Scientist: What surface does the binder cover on this target, an RNA 2',3'-cyclic phosphodiesterase from the TACK group? The binder is a 64-residue minibinder.

Target: MGRIRTFVAVDLEDPQIAAKIGEVQRGIEATDNEVKSVELENLHITLKFLGSVDEALVPEIARALEGPDVAPFRARLFGVGAFPSVSRPRVIWVGVEEGREELIRLMRWVDSRLRRLGFPREDREPHPHLTIARVKWLRDRESLKRVLSSLLSTDFGEIEVREIRLKKSTLTPKGPIYETLASIPLRAEGD

Starting binder: MKELIEIIDRMLQYSEAIAKKRFKELIEEHGDLEEIRDALNSLDWSENPEIIVIMFEVLEEYEQ

Modelled complex:
């Protein structure tokens, strides 16, 4: 009986938006800093990280996630930011404008459902974002800050959020490999 | 190094408060701050970026 690294997410599967993100990643990589970009096939918005879970619990986790109280919605991927800030970037992300409140509601709903299974409650306010890169070594802070500042209002386009996914992450020397363990649809209002 | 990465990776499943406490204990017991930084840099943060940012903030307190 194995343990697996698990999280709940909305995957980005729009190849045109992924290509735009790839262009931004190349601009960031061109600075004099050590940056690791997220592989385009791995792009996602995390709703809740579960960590290491007993694989036998996966069916129970999936059942707990059935029936989200959010109907399908559009999310506009907009702007580039960084944690903790663009002046001190460690994690570089794309933000959400339209659909942000729906994503926050989903994140809270997921957290609430999984607390019933003993997962820790989230301490921080939800901040929907799509991670695109991390900064391993910040060698030239000003060059990266200038690039990120130029991207604050970049419009990547809209996606339709129709489901949430329970994901498995396997760490390899080349980075993580993600697998979908379950897909849980959002139901239209009135269904 | 592989063991250190694995230990830190397990901390990602804890609450923020517990993860910070355990990471501080690891730093104090291990002592080699460069090796700990290399281990953090080897982890993929895309699925849980906020807690890893916190881990770097903790490490930076010891590096000063």
């Amino acid at each position: 009986m194995g343990r697996i690294r698990t999280f709940v997410a909305v995957d980005l599967e729009d190849p045109q938006i992924a290509a735009k993100i790839g262009e931004v990643q190349r601009g960031i990589e061109a600075t004099d800093n050590e940056v690791k970009s997220v592989e385009l096939e791995n792009l996602h918005i995390t709703l809740k990280f579960l960590g290491s879970v007993d694989e036998a619990l996966v069916p129970e986790i999936a059942r707990a996630l059935e029936g989200p109280d959010v109907a399908p919605f559009r999310a506009r991927l907009f702007g580039v930011g960084a944690f903790p800030s663009v002046s001190r970037p460690r994690v570089i992300w794309v933000g959400v404008e339209e659909g942000r409140e729906e994503l926050i509601r989903l994140m809270r709903w997921v957290d609430s459902r999984l607390r019933r299974l003993g997962f820790p409650r989230e301490d921080r306010e939800p901040h929907p974002h799509l991670t695109i890169a991390r900064v391993k070594w910040l060698r030239d802070r000003e060059s990266l800050k200038r690039v990120l500042s130029s991207l604050l209002s970049t419009d990547f386009g809209e996606i339709e959020v129709r489901e949430i996914r329970l994901k498995k992450s396997t760490l390899t020397p080349k980075g993580p490999i993600y697998e979908t363990l379950a897909s849980i649809p959002l139901r239209a209002e009135g269904d | 190094m592989k063991e250190l990465i694995e230990i830190i990776d397990r901390m990602l499943q804890y609450s923020e408060a517990i993860a910070k406490k355990r990471f501080k204990e690891l730093i104090e017991e291990h002592g080699d701050l460069e090796e700990i930084r290399d281990a953090l840099n080897s982890l993929d943060w895309s699925e849980n970026p906020e807690i890893i940012v916190i881990m770097f903030e903790v490490l930076e307190e010891y590096e000063q």

Colleague: It covers strands and neighboring loops rich in arginines and aromatic side chains. Every structure and binding effect we discuss is computed, not measured.

Scientist: Each design alters the running best, initially the starting binder. Do L12W, L40Q, L43V and E57R together reduce binding?

Colleague: Yes, predicted binding falls sharply. Beforehand, binder Leu12 rests on target Phe49 and Leu43 hydrogen-bonds through its backbone to target Arg134, while Leu40 and Glu57 hardly reach the target. The variant has no reliable placement, so the cause is unclear.

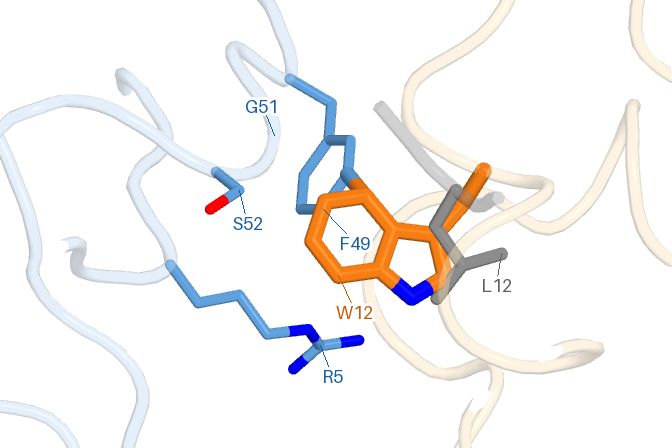
L12W near target Arg5 and Phe49, with the old side chain gray, the new one orange and target residues blue. Dashes in these pictures mark polar contacts in a single prediction; the text follows the consensus of the predictions, so the two can differ.

Scientist: If the binder carried E16F, N48E, V53I and F56Q, would binding get stronger?

Colleague: No, it is predicted to weaken greatly. Originally, binder Glu16 pairs with target Arg124, Asn48 lies against target Phe49, and Val53 and Phe56 cover target Phe83, Pro84, Val91 and Arg90. Where this variant sits is too uncertain to say which contacts survive.

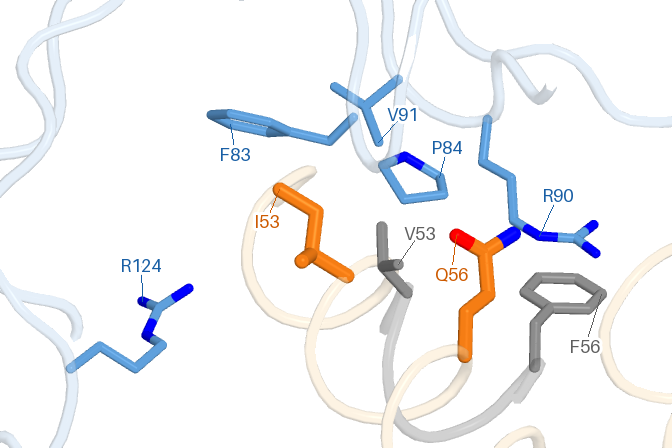
V53I and F56Q near target Phe83, Pro84, Arg90 and Val91.

Scientist: Do L12S, R37M, E47Q and F56L make the association less stable?

Colleague: Yes, the modelled association is less stable. Binder Ser12 nearly loses target Phe49, and Leu56 leaves target Arg90. Met37 keeps its packing on target Trp137, while Gln47 turns a salt bridge with target Arg5 into a hydrogen bond. The blame cannot be divided.

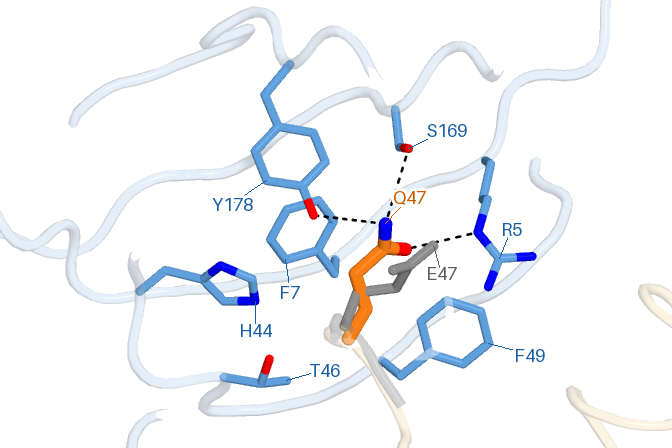
E47Q among target Arg5, Phe7, Phe49 and Tyr178.

Scientist: Does D9N compromise recognition of the target?

Colleague: Yes, predicted recognition suffers. Asp9, in the binder's first helix, forms a salt bridge with target Arg5, which neutral asparagine only grazes. Since the two are similar in shape, the charge probably matters.

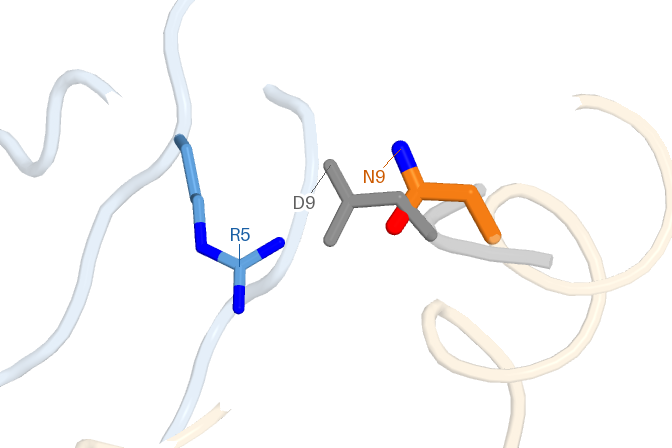
D9N beside target Arg5.

Scientist: Could Q13Y cost the binder some grip?

Colleague: Yes, the computed grip loosens. In the same helix, tyrosine retains glutamine's packing on target Gly51 but drops its hydrogen bond to the target Ser52 backbone. Binder Glu47 also loses hydrogen bonds, so the bulky ring may disturb the fit nearby.

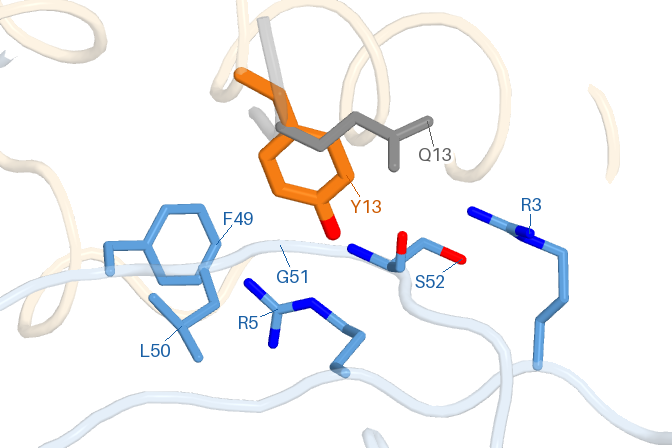
Q13Y near target Gly51 and Ser52.

Scientist: Does E57D reduce binding?

Colleague: No, predicted binding holds. Glu57, in the binder's fourth helix, just brushes target Pro84. Aspartate gains a salt bridge with target Arg88, but binder Glu60 loses its own, apparently an even trade. The starting binder remains the running best.

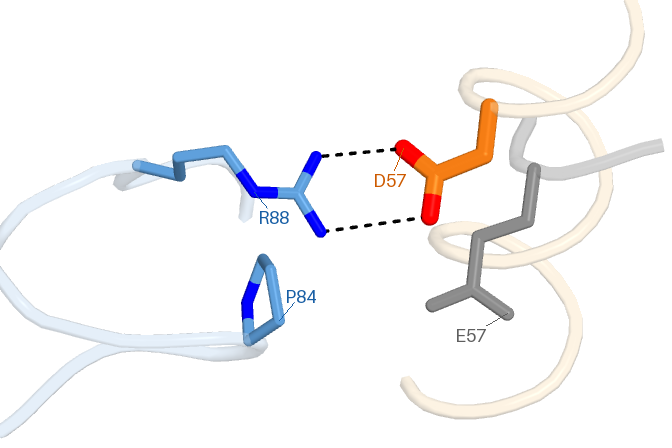
E57D near target Pro84 and Arg88.

Scientist: With S15N, N41W, S46L and N48L, would binding get stronger?

Colleague: No, it is expected to weaken. Binder Trp41 packs around target Lys136 without asparagine's hydrogen bonds, Leu46 loses serine's bond to target Tyr178, and Leu48 leaves target Phe49. Position 15 makes little contact either way. Lost polar contacts may collectively outweigh the new packing.

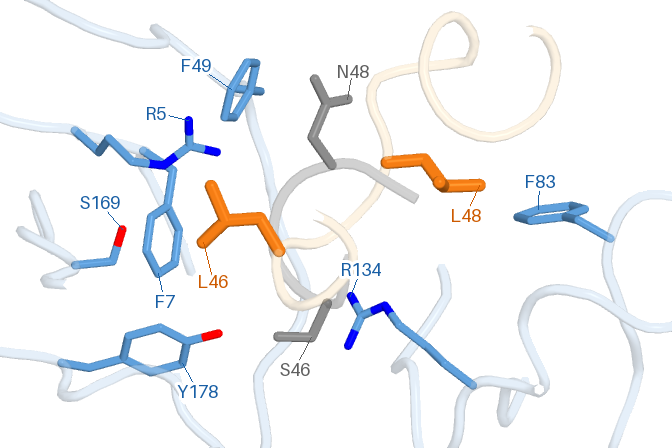
S46L and N48L near target Phe49, Arg134 and Tyr178.

Scientist: Does L12F make the association less stable?

Colleague: No, computed stability is about the same. Phenylalanine lies against target Phe49 as leucine does, suggesting that either hydrophobic side chain serves. Leucine stays.

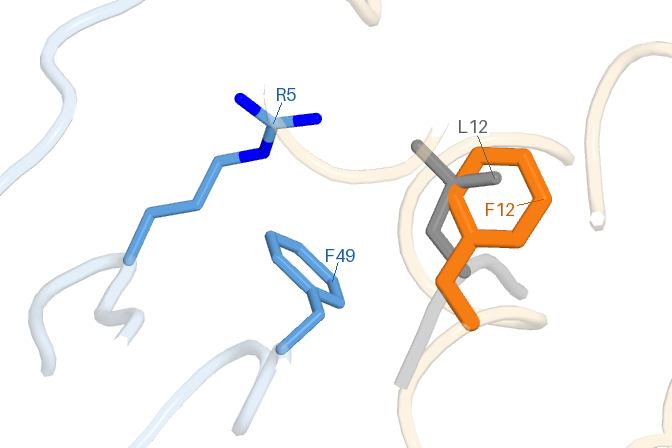
L12F beside target Phe49 and Arg5.

Scientist: Does F56Q alone compromise recognition?

Colleague: No, predicted recognition is essentially unaffected. Glutamine takes over the ring's packing on target Arg90, so this fourth-helix position seems not to require an aromatic. With no gain, Phe56 stays.

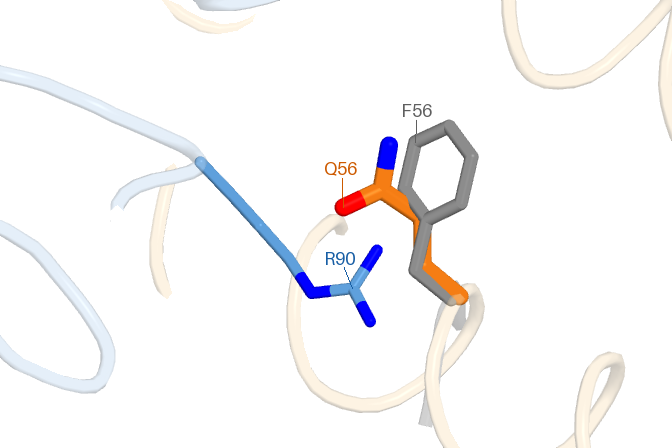
F56Q beside target Arg90.

Scientist: Could E50Q cost some grip?

Colleague: No, the modelled grip tightens, making this the running best. Binder Glu50, early in the fourth helix, packs on target Phe83. Glutamine keeps that contact and adds packing and a hydrogen bond with target Arg124. A neutral amide may sit more comfortably against the ring than a charge does.

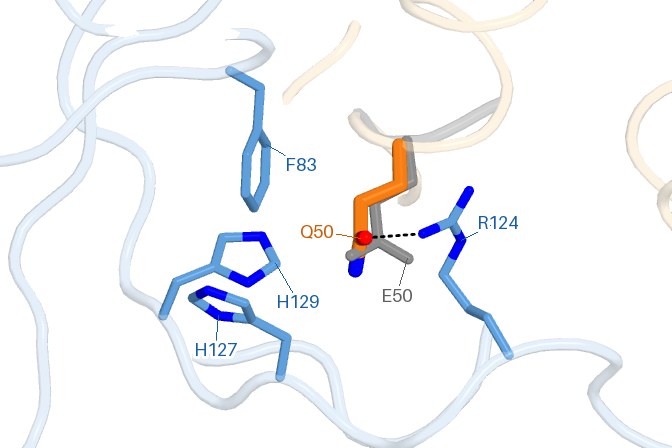
E50Q near target Phe83 and Arg124.

Scientist: Does E60Y reduce binding?

Colleague: No, binding is predicted to hold. Tyrosine gives up binder Glu60's salt bridges to target Arg88 and Arg90, but binder Glu57 picks up Arg88, perhaps compensating. The replacement is not kept.

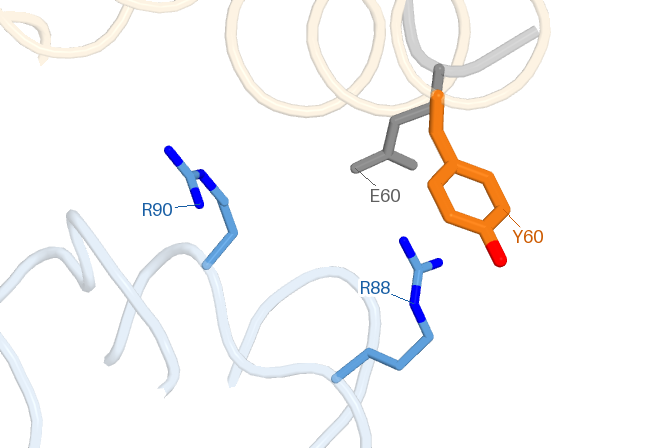
E60Y near target Arg88 and Arg90.

Scientist: If the running best carried E47Q alone, would binding get stronger?

Colleague: Yes, much stronger in the prediction, and it becomes the running best. This binder loop residue nestles against target Phe7 and Phe49. Glutamine keeps that packing and hydrogen-bonds to target Arg5, His44 and Tyr178, while binder Asp44 takes over the Arg5 salt bridge. Shielding a charge from water is costly, which may favor the amide here. The earlier design containing E47Q had other replacements and lacked E50Q, so it could not show this benefit separately.

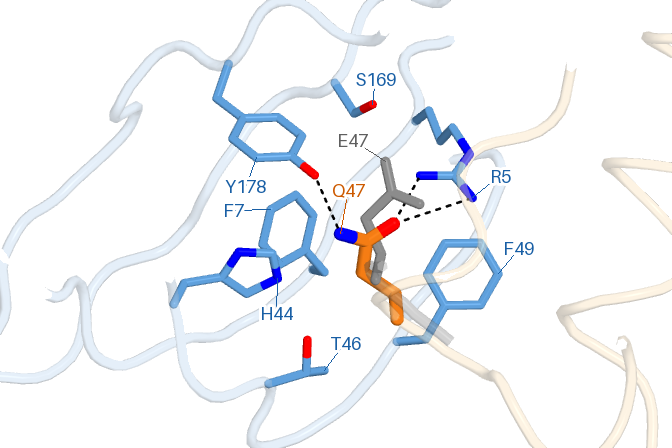
E47Q among target Arg5, Phe7, His44, Phe49 and Tyr178.

Scientist: Do Q13L, S15P, N41Q and N48K make the association less stable?

Colleague: No, the predicted association becomes more stable, and all four join the running best. Binder Leu13 trades the hydrogen bond to target Ser52 for packing across target Phe49, Leu50 and Gly51. Lys48, where asparagine had only glancing contact, packs on target Phe49 and pairs with target Glu122. Gln41 adds a bond to the target Lys136 backbone, and Pro15 remains peripheral. The credit belongs to the group.

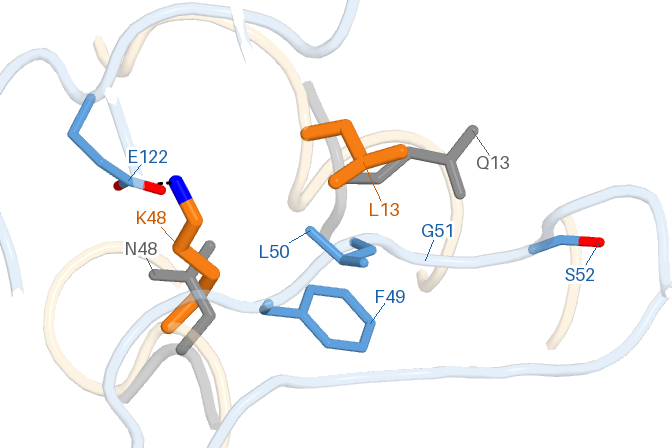
Q13L and N48K near target Phe49, Leu50, Gly51 and Glu122.

Scientist: Does D44W compromise recognition?

Colleague: Yes, severely, by the prediction. Binder Asp44 touches target Pro176 and hydrogen-bonds to target Tyr178. Tryptophan instead lies on target Arg90, Val91, Ala133 and Arg134, largely the patch that binder Trp45 had occupied. Trp45 moves toward target Val38, suggesting that the extra bulk rearranges the loop.

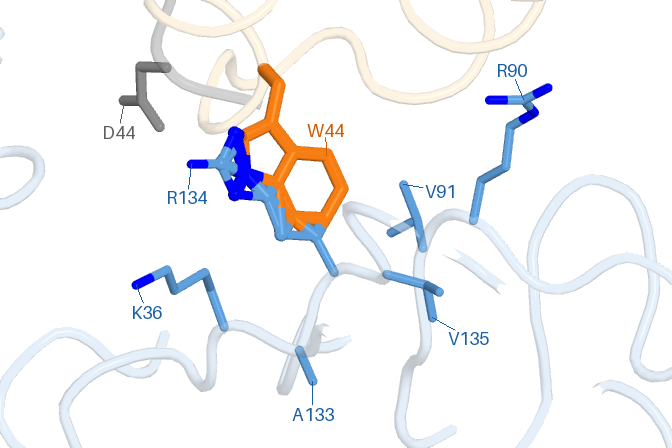
D44W near target Arg90, Val91 and Arg134, with the old binder laid onto the new pose.

Scientist: Could L43Q, D44E, F56R and E60T cost some grip?

Colleague: Yes, the computed grip loosens drastically, with no dependable binding arrangement. The first two alter the binder loop that holds target Arg134 and Tyr178. The others put a positive charge where Phe56 meets target Arg90 and remove that arginine's acidic partner. Repulsion is plausible, but no single cause is established.

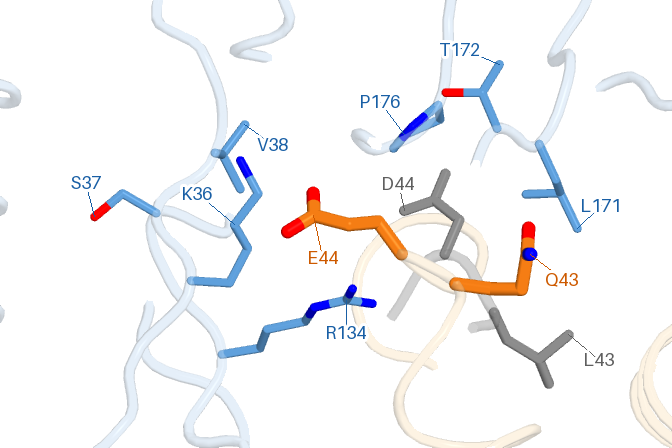
D44E and L43Q near target Arg134 and Pro176, with the variant laid onto the earlier design's pose.

Scientist: Do D9W, P15H, W45Q and K48Y reduce binding?

Colleague: Yes, predicted binding drops steeply, and the variant's position is unresolved. Besides changing peripheral Pro15, the design removes the charges that pair with target Arg5 and Glu122, and the ring that covers target Arg90, Val91, Arg134 and Val135. Any of these losses could contribute.

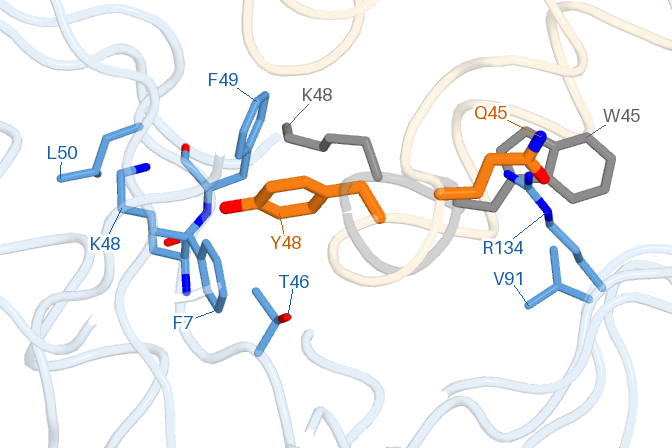
W45Q and K48Y near target Phe49, Val91 and Arg134, with the variant laid onto the earlier design's pose.

Scientist: If the binder carried Q47M, would binding get stronger?

Colleague: No, predicted binding stays about the same, and glutamine is retained. Methionine loses the hydrogen bonds to target His44 and Thr46 but packs on target Phe7, Phe49 and Tyr178. That suggests neutrality and fit matter more here than particular hydrogen bonds.

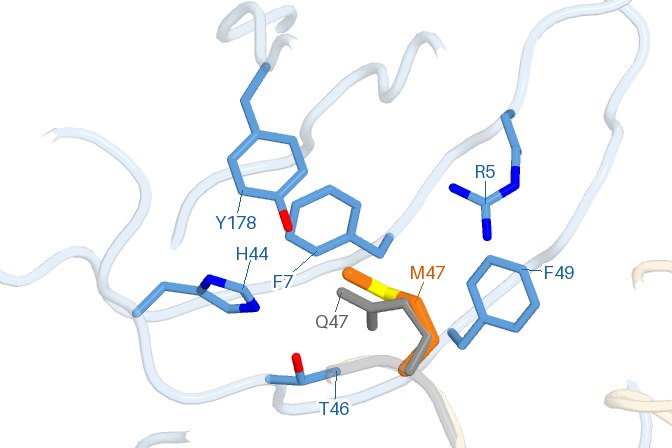
Q47M among target Phe7, His44, Thr46, Phe49 and Tyr178.

Scientist: Which design is best overall?

Colleague: The one carrying Q13L, S15P, N41Q, E47Q, N48K and E50Q. Its interface is confidently modelled, and it is predicted to bind far better than the starting binder.

Final binder: MKELIEIIDRMLLYPEAIAKKRFKELIEEHGDLEEIRDALQSLDWSQKPQIIVIMFEVLEEYEQ

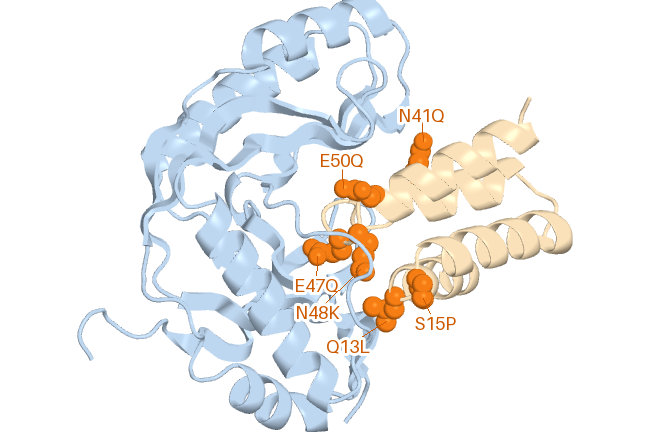
The whole final complex, with the target pale blue, the binder pale orange and side chains that differ from the start as orange spheres.

Scientist: So what does this target want from a binder?

Colleague: Despite its many arginines, the predictions favor neutral side chains beside its aromatic rings: glutamine or methionine at binder position 47, against target Phe7 and Phe49, and glutamine at 50, against target Phe83. They favor an acid at binder position 9 for target Arg5, and accept leucine or phenylalanine at 12.

The best model also uses binder Leu13 and Lys48 around target Phe49, Gln41 along target Arg134 and Lys136, and Trp45 and Val53 on the patch around target Val91 and Phe83, though none is tested alone. Binder positions 56, 57 and 60 tolerate the single replacements tried. The predictions argue against neutralizing binder Asp9, placing tyrosine at 13 or crowding the loop with tryptophan at 44.